The target was the polyisoprenoid-binding protein YceI from Hydrotalea.

Target sequence: MIRISLLVSCFMLFMQVNAQIFHPDDAASHIRFTIKNFGINTSGTLKGLQGEMIINEQDCTKDYFNVTVEAATVNTGINARDQHLRASDYFDVEKFPELHFISTNVYKNLTDGMCWVTGKLTIKGVSKTINFPFKVEATSIGYRLQGQFTINRLDFGVGSSSWVLANTVLVQLNVMAVK

Starting minibinder sequence: SNLSEAQQELLAMYDKAAKFEQGVADLLASEKGDAQKAKEMAKAMVELKQFFAEHKSITDRIDAEKQ

Structure prediction before any mutation:
């Protein structure tokens, strides 16, 4: 009887831990992009990170990510450039206020030993499947997630082909997930 | 917000770069012969180098404004 009561209590605690939903802490998170512009790496950030995440430290195959950022928050350190990026030729923020990522599968890659996520990235109303490795680190208030991937901006209709602006964009993620 | 003179020049430069690139696209799509296209492309490459130098000059001025 005591052993059965302990098993039920452990099961209930395990169920609560595995059922936790996390949200991004925008202030503690960084979504950074880097693109070569006029021969020089130019970096910017996106903020307004919102959404829901399921994070299972024991088994990442149970993870889920459904997050957005606000396109209007684009910040490259030059106001004129940021206004240009918000315009219809680039992000078109009046029509497409958010960038959205929703995961479809999370798995452990046996080759590198890392967890990988496959998901749908939507920019400017265009959705593309992306796949990239990520790391999860426990913190006192939740989890910190780190990952990176590259995209071709032209696949999303963000600007046009250019001799001065590269097509490939490196995206670096550092997300603080809290309850 | 109000843009500085250097920032307005940056926007004008993006417009010039877009027009330059349209001109190159039009050249490549034209019925001009290969020799003529090569000659005009070489001229375009010189103009592109000038864009890189101009961009650096403008962004240096913008960086100086961030005090």
């Amino acid at each position: 009887m005591i052993r059965i009561s302990l098993l039920v209590s452990c099961f209930m605690l395990f169920m609560q831990v595995n059922a936790q939903i996390f949200h991004p802490d925008d202030a503690a998170s960084h979504i950074r992009f880097t693109i070569k512009n006029f021969g020089i790496n130019t970096s910017g950030t996106l903020k307004g990170l919102q959404g829901e995440m399921i994070i299972n430290e024991q088994d990442c195959t149970k993870d889920y990510f459904n997050v957005t950022v606000e396109a209007a928050t684009v910040n490259t350190g030059i106001n004129a450039r940021d206004q240009h990026l918000r315009a219809s030729d680039y992000f078109d923020v009046e029509k497409f206020p958010e960038l959205h990522f929703i995961s479809t599968n999370v798995y452990k890659n046996l080759t590198d030993g890392m967890c990988w996520v496959t998901g749908k990235l939507t920019i400017k109303g265009v959705s593309k499947t992306i796949n990239f490795p990520f790391k999860v680190e426990a913190t006192s208030i939740g989890y910190r997630l780190q990952g990176q991937f590259t995209i071709n901006r032209l696949d999303f209709g963000v600007g046009s082909s250019s001799w001065v602006l590269a097509n490939t964009v490196l995206v670096q993620l550092n997300v603080m997930a809290v309850k | 917000s109000n843009l500085s003179e250097a920032q307005q020049e940056l926007l004008a430069m993006y417009d010039k770069a877009a027009k330059f690139e349209q001109g190159v696209a039009d050249l490549l799509a034209s019925e001009k012969g290969d020799a003529q296209k090569a000659k005009e492309m070489a001229k375009a490459m010189v103009e592109l180098k000038q864009f890189f130098a101009e961009h650096k000059s403008i962004t240096d001025r913008i960086d100086a404004e961030k005090q």

All structures and binding effects described here came from computational prediction, and none was measured.

The first candidate carried Phe51→Leu in the binder's second helix, and its predicted binding was much stronger. Both side chains only grazed the target's Phe38, so the position's own contacts did not explain the gain. Over on the first helix, however, Ala17 now met the target's Phe38 and Val164, and Glu21 packed against the target's Trp163. The smaller leucine may have let the binder settle more snugly. This candidate became the parent sequence.

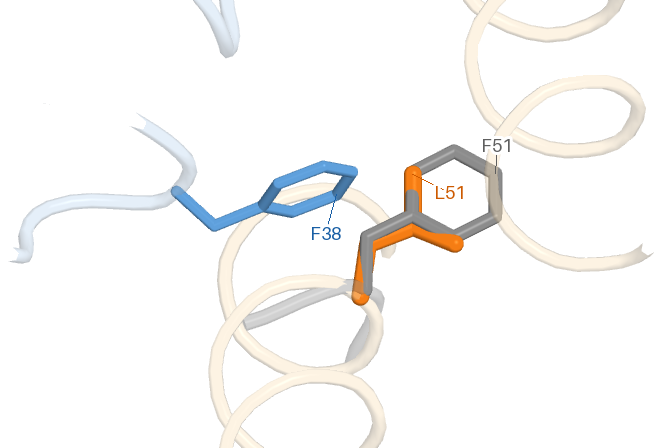
Phe51→Leu near the target's Phe38, with the old side chain in gray, the new one in orange and the target in blue. Only one of the repeated predictions is pictured each time, with dashes for its possible hydrogen bonds; the text goes by what most predictions agree on, which may be fewer bonds.

Glu21→Met, in the first helix, ranked far worse than the parent sequence. The glutamate had hydrogen-bonded to the target's Ser162 and to the backbone of Trp163, while lying against both residues. With methionine, the binder could not be placed reliably on the target. Methionine has similar reach but no carboxylate, which suggested that those hydrogen bonds were an important anchor.

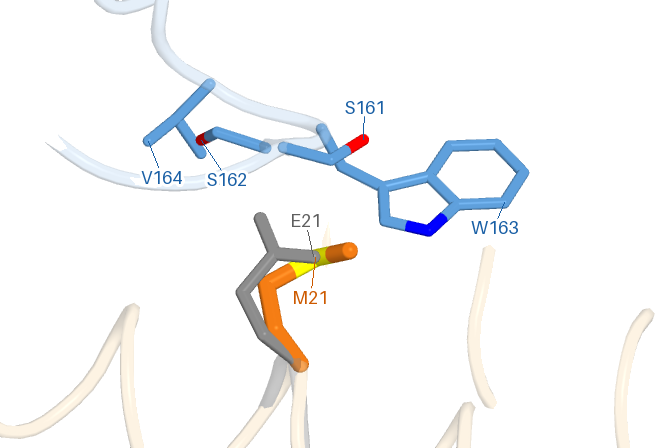
Glu21→Met overlaid on the parent's pose, with the target's Ser161, Ser162, Trp163 and Val164.

Tyr14→Phe, also in the first helix, was predicted to be strongly deleterious. Tyrosine had nestled among the target's Phe38, Arg81 and His84, whereas phenylalanine kept only Arg81. The binder's Gln7 also lost its packing against the target's Ala80 and its hydrogen bonds to the backbone of Asn79 and Ala80. The hydroxyl may have helped position the ring, and with it this end of the helix.

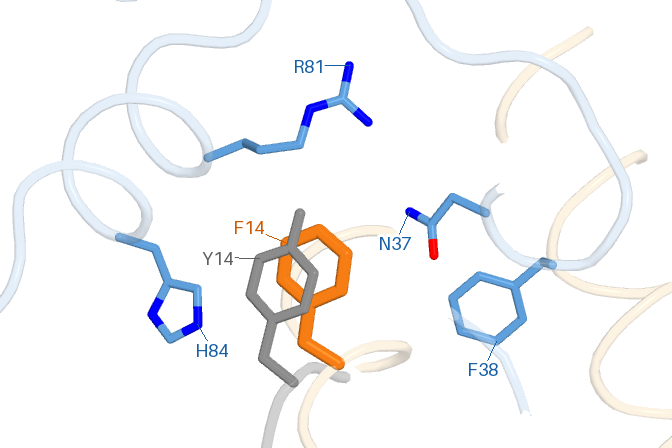
Tyr14→Phe among the target's Asn37, Phe38, Arg81 and His84.

The next candidate combined Leu3→Phe in the binder's N-terminal loop with Phe20→Tyr in the first helix. Predicted binding was weaker. Phe3 kept leucine's contacts with the target's Asn79 and Ala80 and added Gln83. Tyr20, though, lacked phenylalanine's steady contact with the target's Trp163, and the binder's Met45 came away from that tryptophan too. A hydroxyl may have been unwelcome in this hydrophobic cluster, although the pairing left the responsibility uncertain.

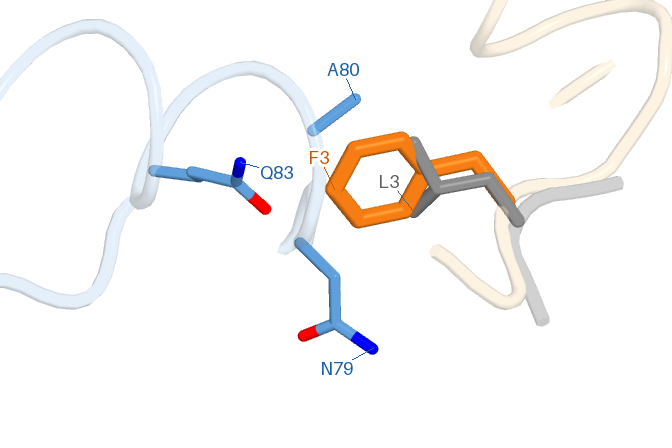
Leu3→Phe beside the target's Asn79, Ala80 and Gln83.

Pairing Met13→Gln with Val24→Ala, both in the first helix, made predicted binding much weaker. Methionine had rested against the target's Phe38, while the polar glutamine found no lasting partner. Alanine still reached the target's Trp163, as valine had. Farther away, the binder's Gln7 lost its contact with the target's Ile78 and its backbone hydrogen bonds. Both mutations removed hydrophobic surface, and either could have loosened the fit.

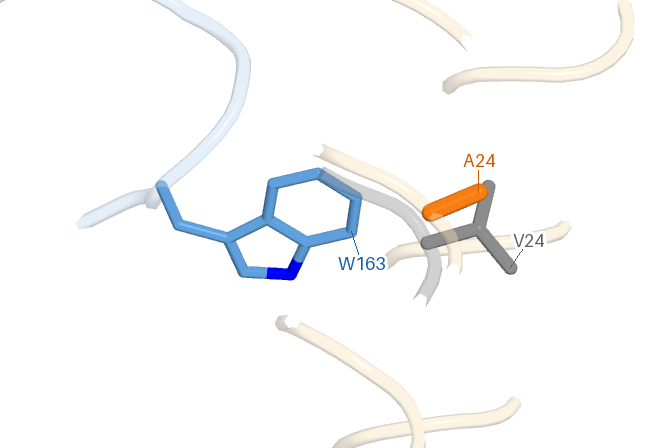
Val24→Ala by the target's Trp163, with the parent binder superimposed on the new pose.

With Gln7→Met, early in the first helix, the design ranked far worse. Glutamine had packed against the target's Ile78 and Ala80 and hydrogen-bonded to the backbone of Asn79 and Ala80. Methionine merely brushed the target's Gly77. The binder's Tyr14 gained a hydrogen bond to the target's Arg81, but binder residues Leu3, Tyr14 and Ile62 parted from the target's Ala80, His84 and Ile78, respectively. The glutamine amide had probably held this region in register.

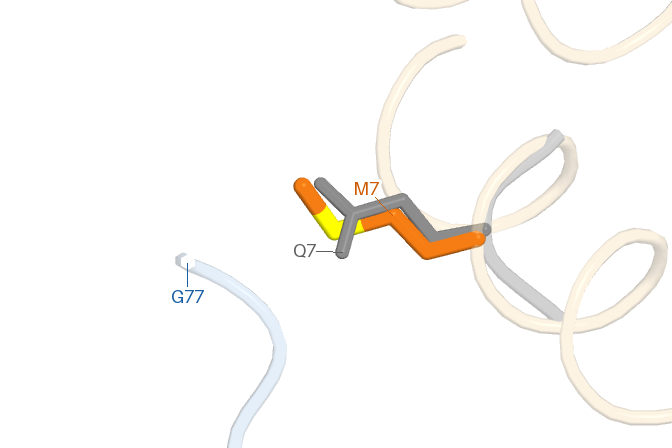
Gln7→Met near the target's Gly77, with the parent binder superimposed on the new pose.

Lys66→Gln, at the end of the second helix, was predicted to be beneficial. Both residues hydrogen-bonded to the backbone of the target's Gly77, so the contacts offered no clear reason. One possibility was that a neutral amide made the same bond at a lower cost in shedding water than a charged amine. The mutation was carried into the parent sequence alongside Leu51.

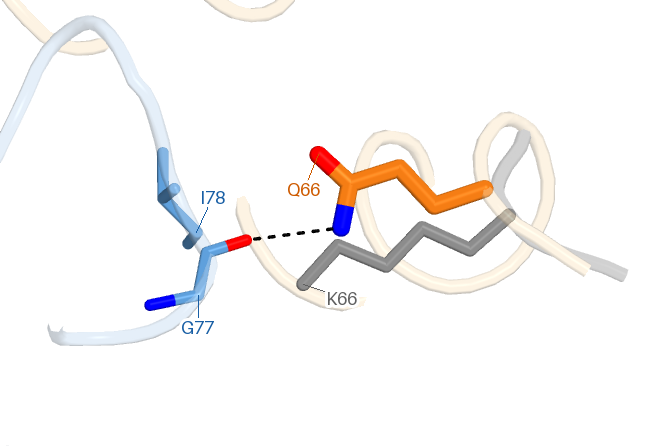
Lys66→Gln next to the target's Gly77 and Ile78.

Predicted binding was much weaker after His55→Leu in the second helix. Histidine had leaned against the target's Phe38, and the leucine candidate yielded no trustworthy bound arrangement. Hydrophobicity alone was apparently insufficient here, and the flat shape or the polarity of the histidine ring may have mattered.

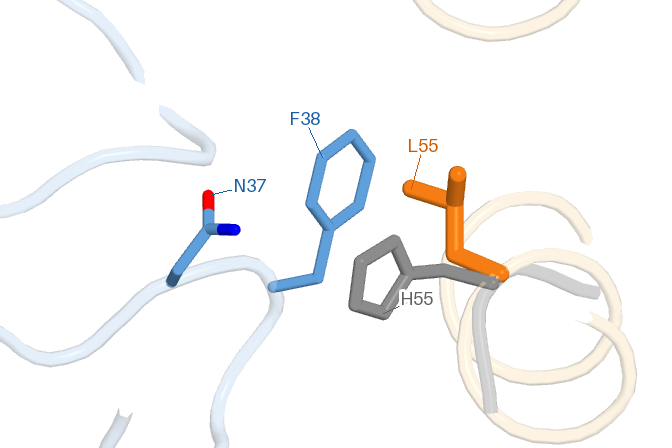
His55→Leu overlaid on the parent's pose, beside the target's Asn37 and Phe38.

The loop mutation Leu3→Phe appeared again, this time with Phe52→Ile in the second helix, and the pair was predicted to be neutral. Phe3 once more added the target's Gln83 to its contacts. Phe52 had covered the target's Phe38, Gly39 and Val164, while isoleucine reached only Phe38. The binder's Ala17 lost the target's Val164, and Glu21 gained a hydrogen bond to the target's Trp163. Gains and losses may have cancelled, or each may have been small. Neither mutation was kept.

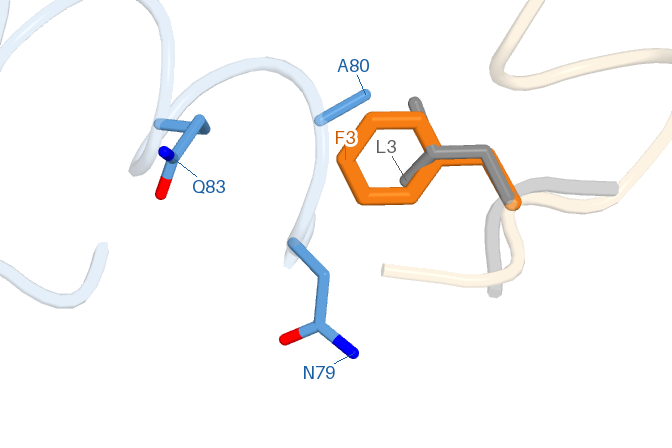
Leu3→Phe with the target's Asn79, Ala80 and Gln83.

Leu48→Met, in the second helix, ranked worse. Both side chains lay against the target's Trp163, and the binder's Met41 even gained contact with that ring, so the contacts did not account for the decline. Branched leucine may have offered a firmer surface than flexible methionine, which gives up more freedom when held in place.

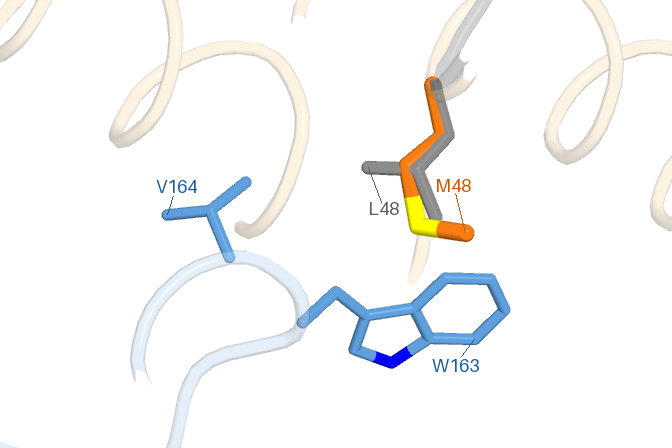
Leu48→Met beside the target's Trp163 and Val164.

A candidate with Leu51→Tyr in the second helix had much weaker predicted binding. Leucine had made only glancing contact with the target's Phe38, yet tyrosine left the complex without a dependable predicted structure. Together with the earlier preference for leucine over phenylalanine, this suggested that a bulky aromatic ring here disturbed the way the binder seated itself.

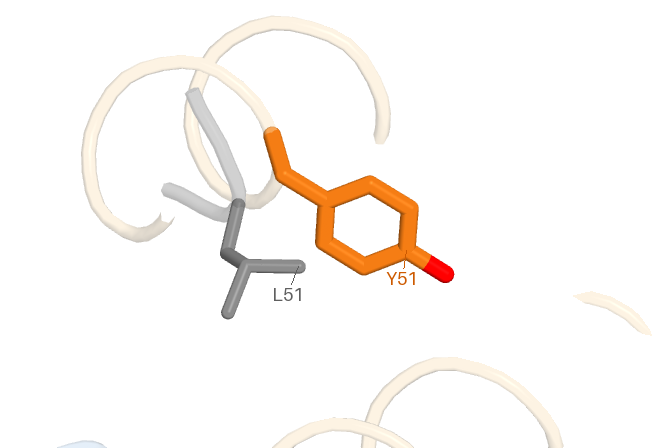
Leu51→Tyr overlaid on the parent's pose, with no target residue near enough to show.

Met13→Leu and Glu21→Asp arrived together in the first helix, and the candidate ranked better. Leucine preserved methionine's contact with the target's Phe38. Aspartate gave up packing against the target's Trp163 but retained the hydrogen bonds to its backbone and to Ser162. Each mutation kept its position's chemistry in a shorter, less flexible side chain, which may have helped, though neither could be credited alone. Both entered the parent sequence.

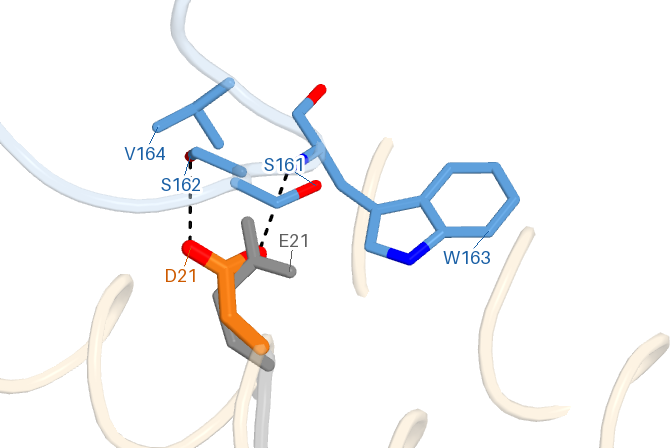
Glu21→Asp with the target's Ser161, Ser162, Trp163 and Val164.

Phe52→Tyr, in the second helix, left predicted binding essentially unchanged. The ring still met the target's Phe38 and Val164, and it exchanged contact with Gly39 for a hydrogen bond to the backbone of Trp163. Meanwhile the binder's Ala17 lost touch with the target's Phe38. The new bond may simply have offset the lost packing, and the parent sequence retained phenylalanine.

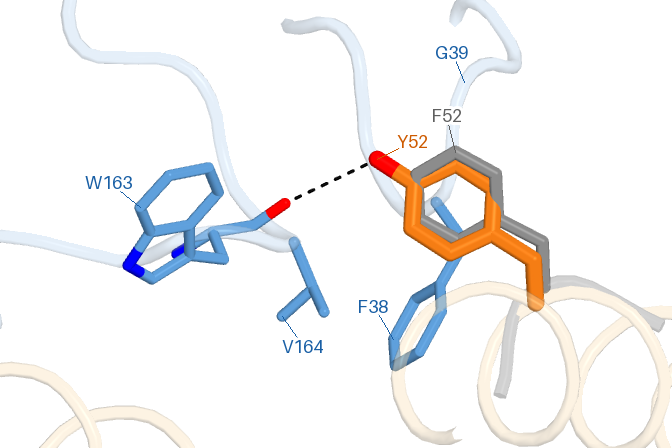
Phe52→Tyr among the target's Phe38, Gly39, Trp163 and Val164.

The second-helix pair Phe52→Ile and His55→Met was predicted to be deleterious. Isoleucine only skimmed the target's Phe38, giving up phenylalanine's broader footprint, and the binder's Ala17 lost the target's Val164. Methionine took over histidine's contact with Phe38. Removing both rings probably left that target side chain less well enclosed, but the share of each mutation was unresolved.

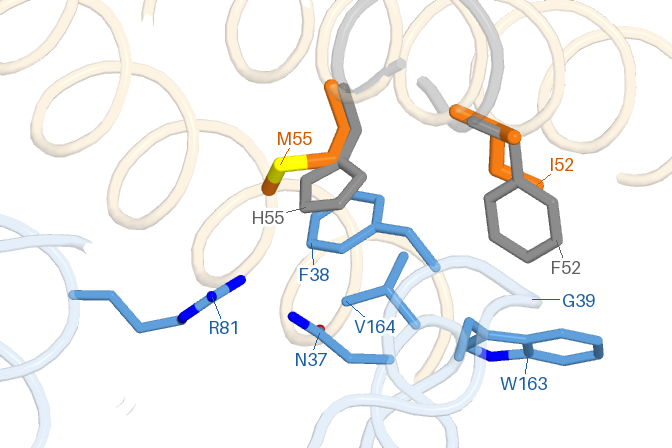
Phe52→Ile and His55→Met with the target's Asn37, Phe38, Gly39, Arg81, Trp163 and Val164.

On its own, His55→Val ranked far worse. Valine still touched the target's Phe38, and the binder's Lys56 picked up the target's Ile40, but Leu13 on the first helix no longer reached Phe38. Leucine, methionine and valine at position 55 had now all appeared in poorer candidates, consistent with a role for histidine that these nonaromatic side chains could not fill.

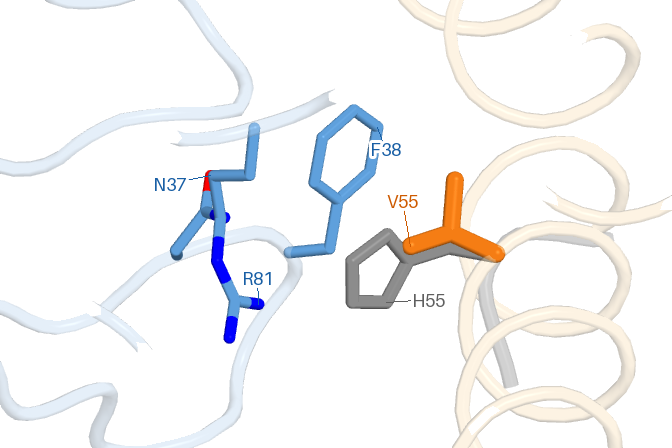
His55→Val near the target's Asn37, Phe38 and Arg81.

Leu13→Val in the first helix, combined with Thr59→Tyr in the second, ranked about level with the parent sequence. Valine maintained the contact with the target's Phe38. Threonine had scarcely reached the target's Ile78, whereas tyrosine lay against both Ile78 and Ile40. The binder's Ala17 and Phe52, however, lost the target's Phe38 and Gly39, respectively. Extra packing in one place may have been paid for in another, and the pair was not adopted.

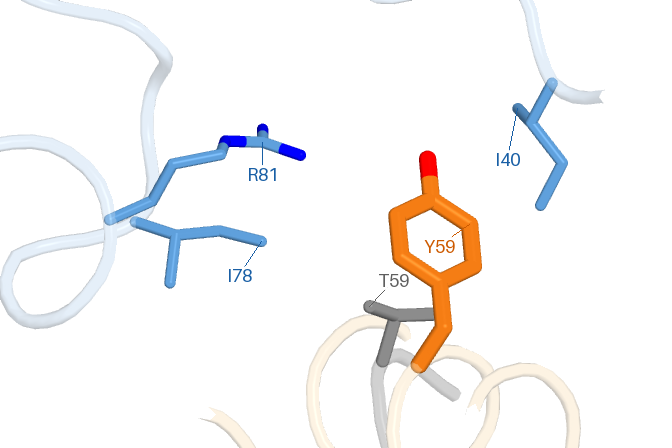
Thr59→Tyr beside the target's Ile40, Ile78 and Arg81.

Asp34→Lys with Phe52→Ile, both in the second helix, was predicted to be neutral. Position 34 had no persistent contact with the target with either charge. Isoleucine kept the target's Phe38 but gave up Gly39 and Val164, and the binder's Ala17 again lost Val164. Position 52 seemed able to tolerate a smaller hydrophobic residue, although isoleucine was never tried alone. The parent sequence stayed as it was.

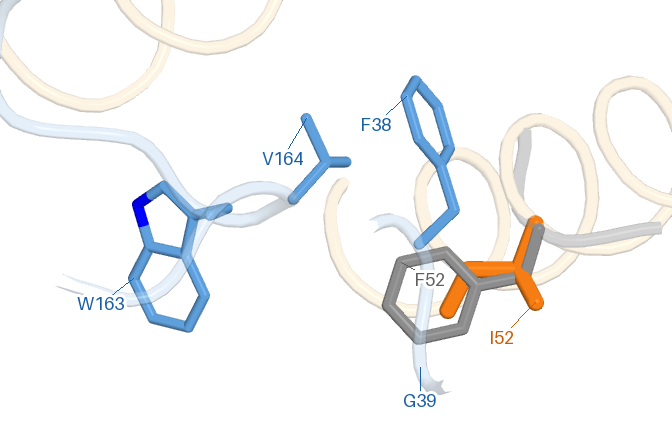
Phe52→Ile with the target's Phe38, Gly39, Trp163 and Val164.

The best design overall carried Met13→Leu, Glu21→Asp, Phe51→Leu and Lys66→Gln. It ranked far better than the starting sequence, and its interface was predicted with confidence.

Final sequence: SNLSEAQQELLALYDKAAKFDQGVADLLASEKGDAQKAKEMAKAMVELKQLFAEHKSITDRIDAEQQ

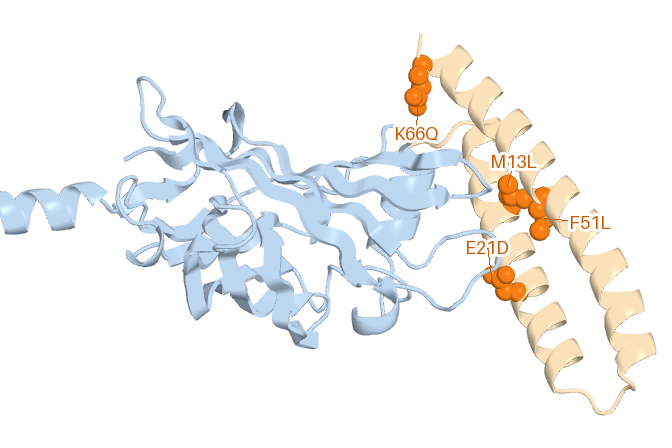
The final complex, with the target in pale blue, the binder in pale orange and the side chains that differ from the start as orange spheres.

For this target, the predictions favored hydrophobic cover for its Phe38 and Trp163, secured by polar anchors. The binder's Leu13, Tyr14, Ala17, Phe52 and His55 surrounded Phe38, while its Phe20, Val24, Met41, Met45 and Leu48 gathered around Trp163. Binder residues Leu3, Leu10, Leu11 and Ile62 covered the target's stretch from Ile78 to Ala80. The favored anchors all hydrogen-bonded to the target's backbone: glutamine at position 7 to Asn79 and Ala80, a carboxylate at 21 to Trp163 (with a further bond to Ser162), and glutamine at 66 to Gly77.

Within the binder, the predictions also preferred tyrosine to phenylalanine at 14, leucine to methionine at 48, and histidine to aliphatic residues at 55. They argued against methionine at 7 or 21, and against an aromatic ring at 51, even though that position hardly met the target. More polar residues at 13 and 20 looked unfavorable too, though only in paired mutations. Position 52 appeared more forgiving, accepting tyrosine and, in some combinations, isoleucine.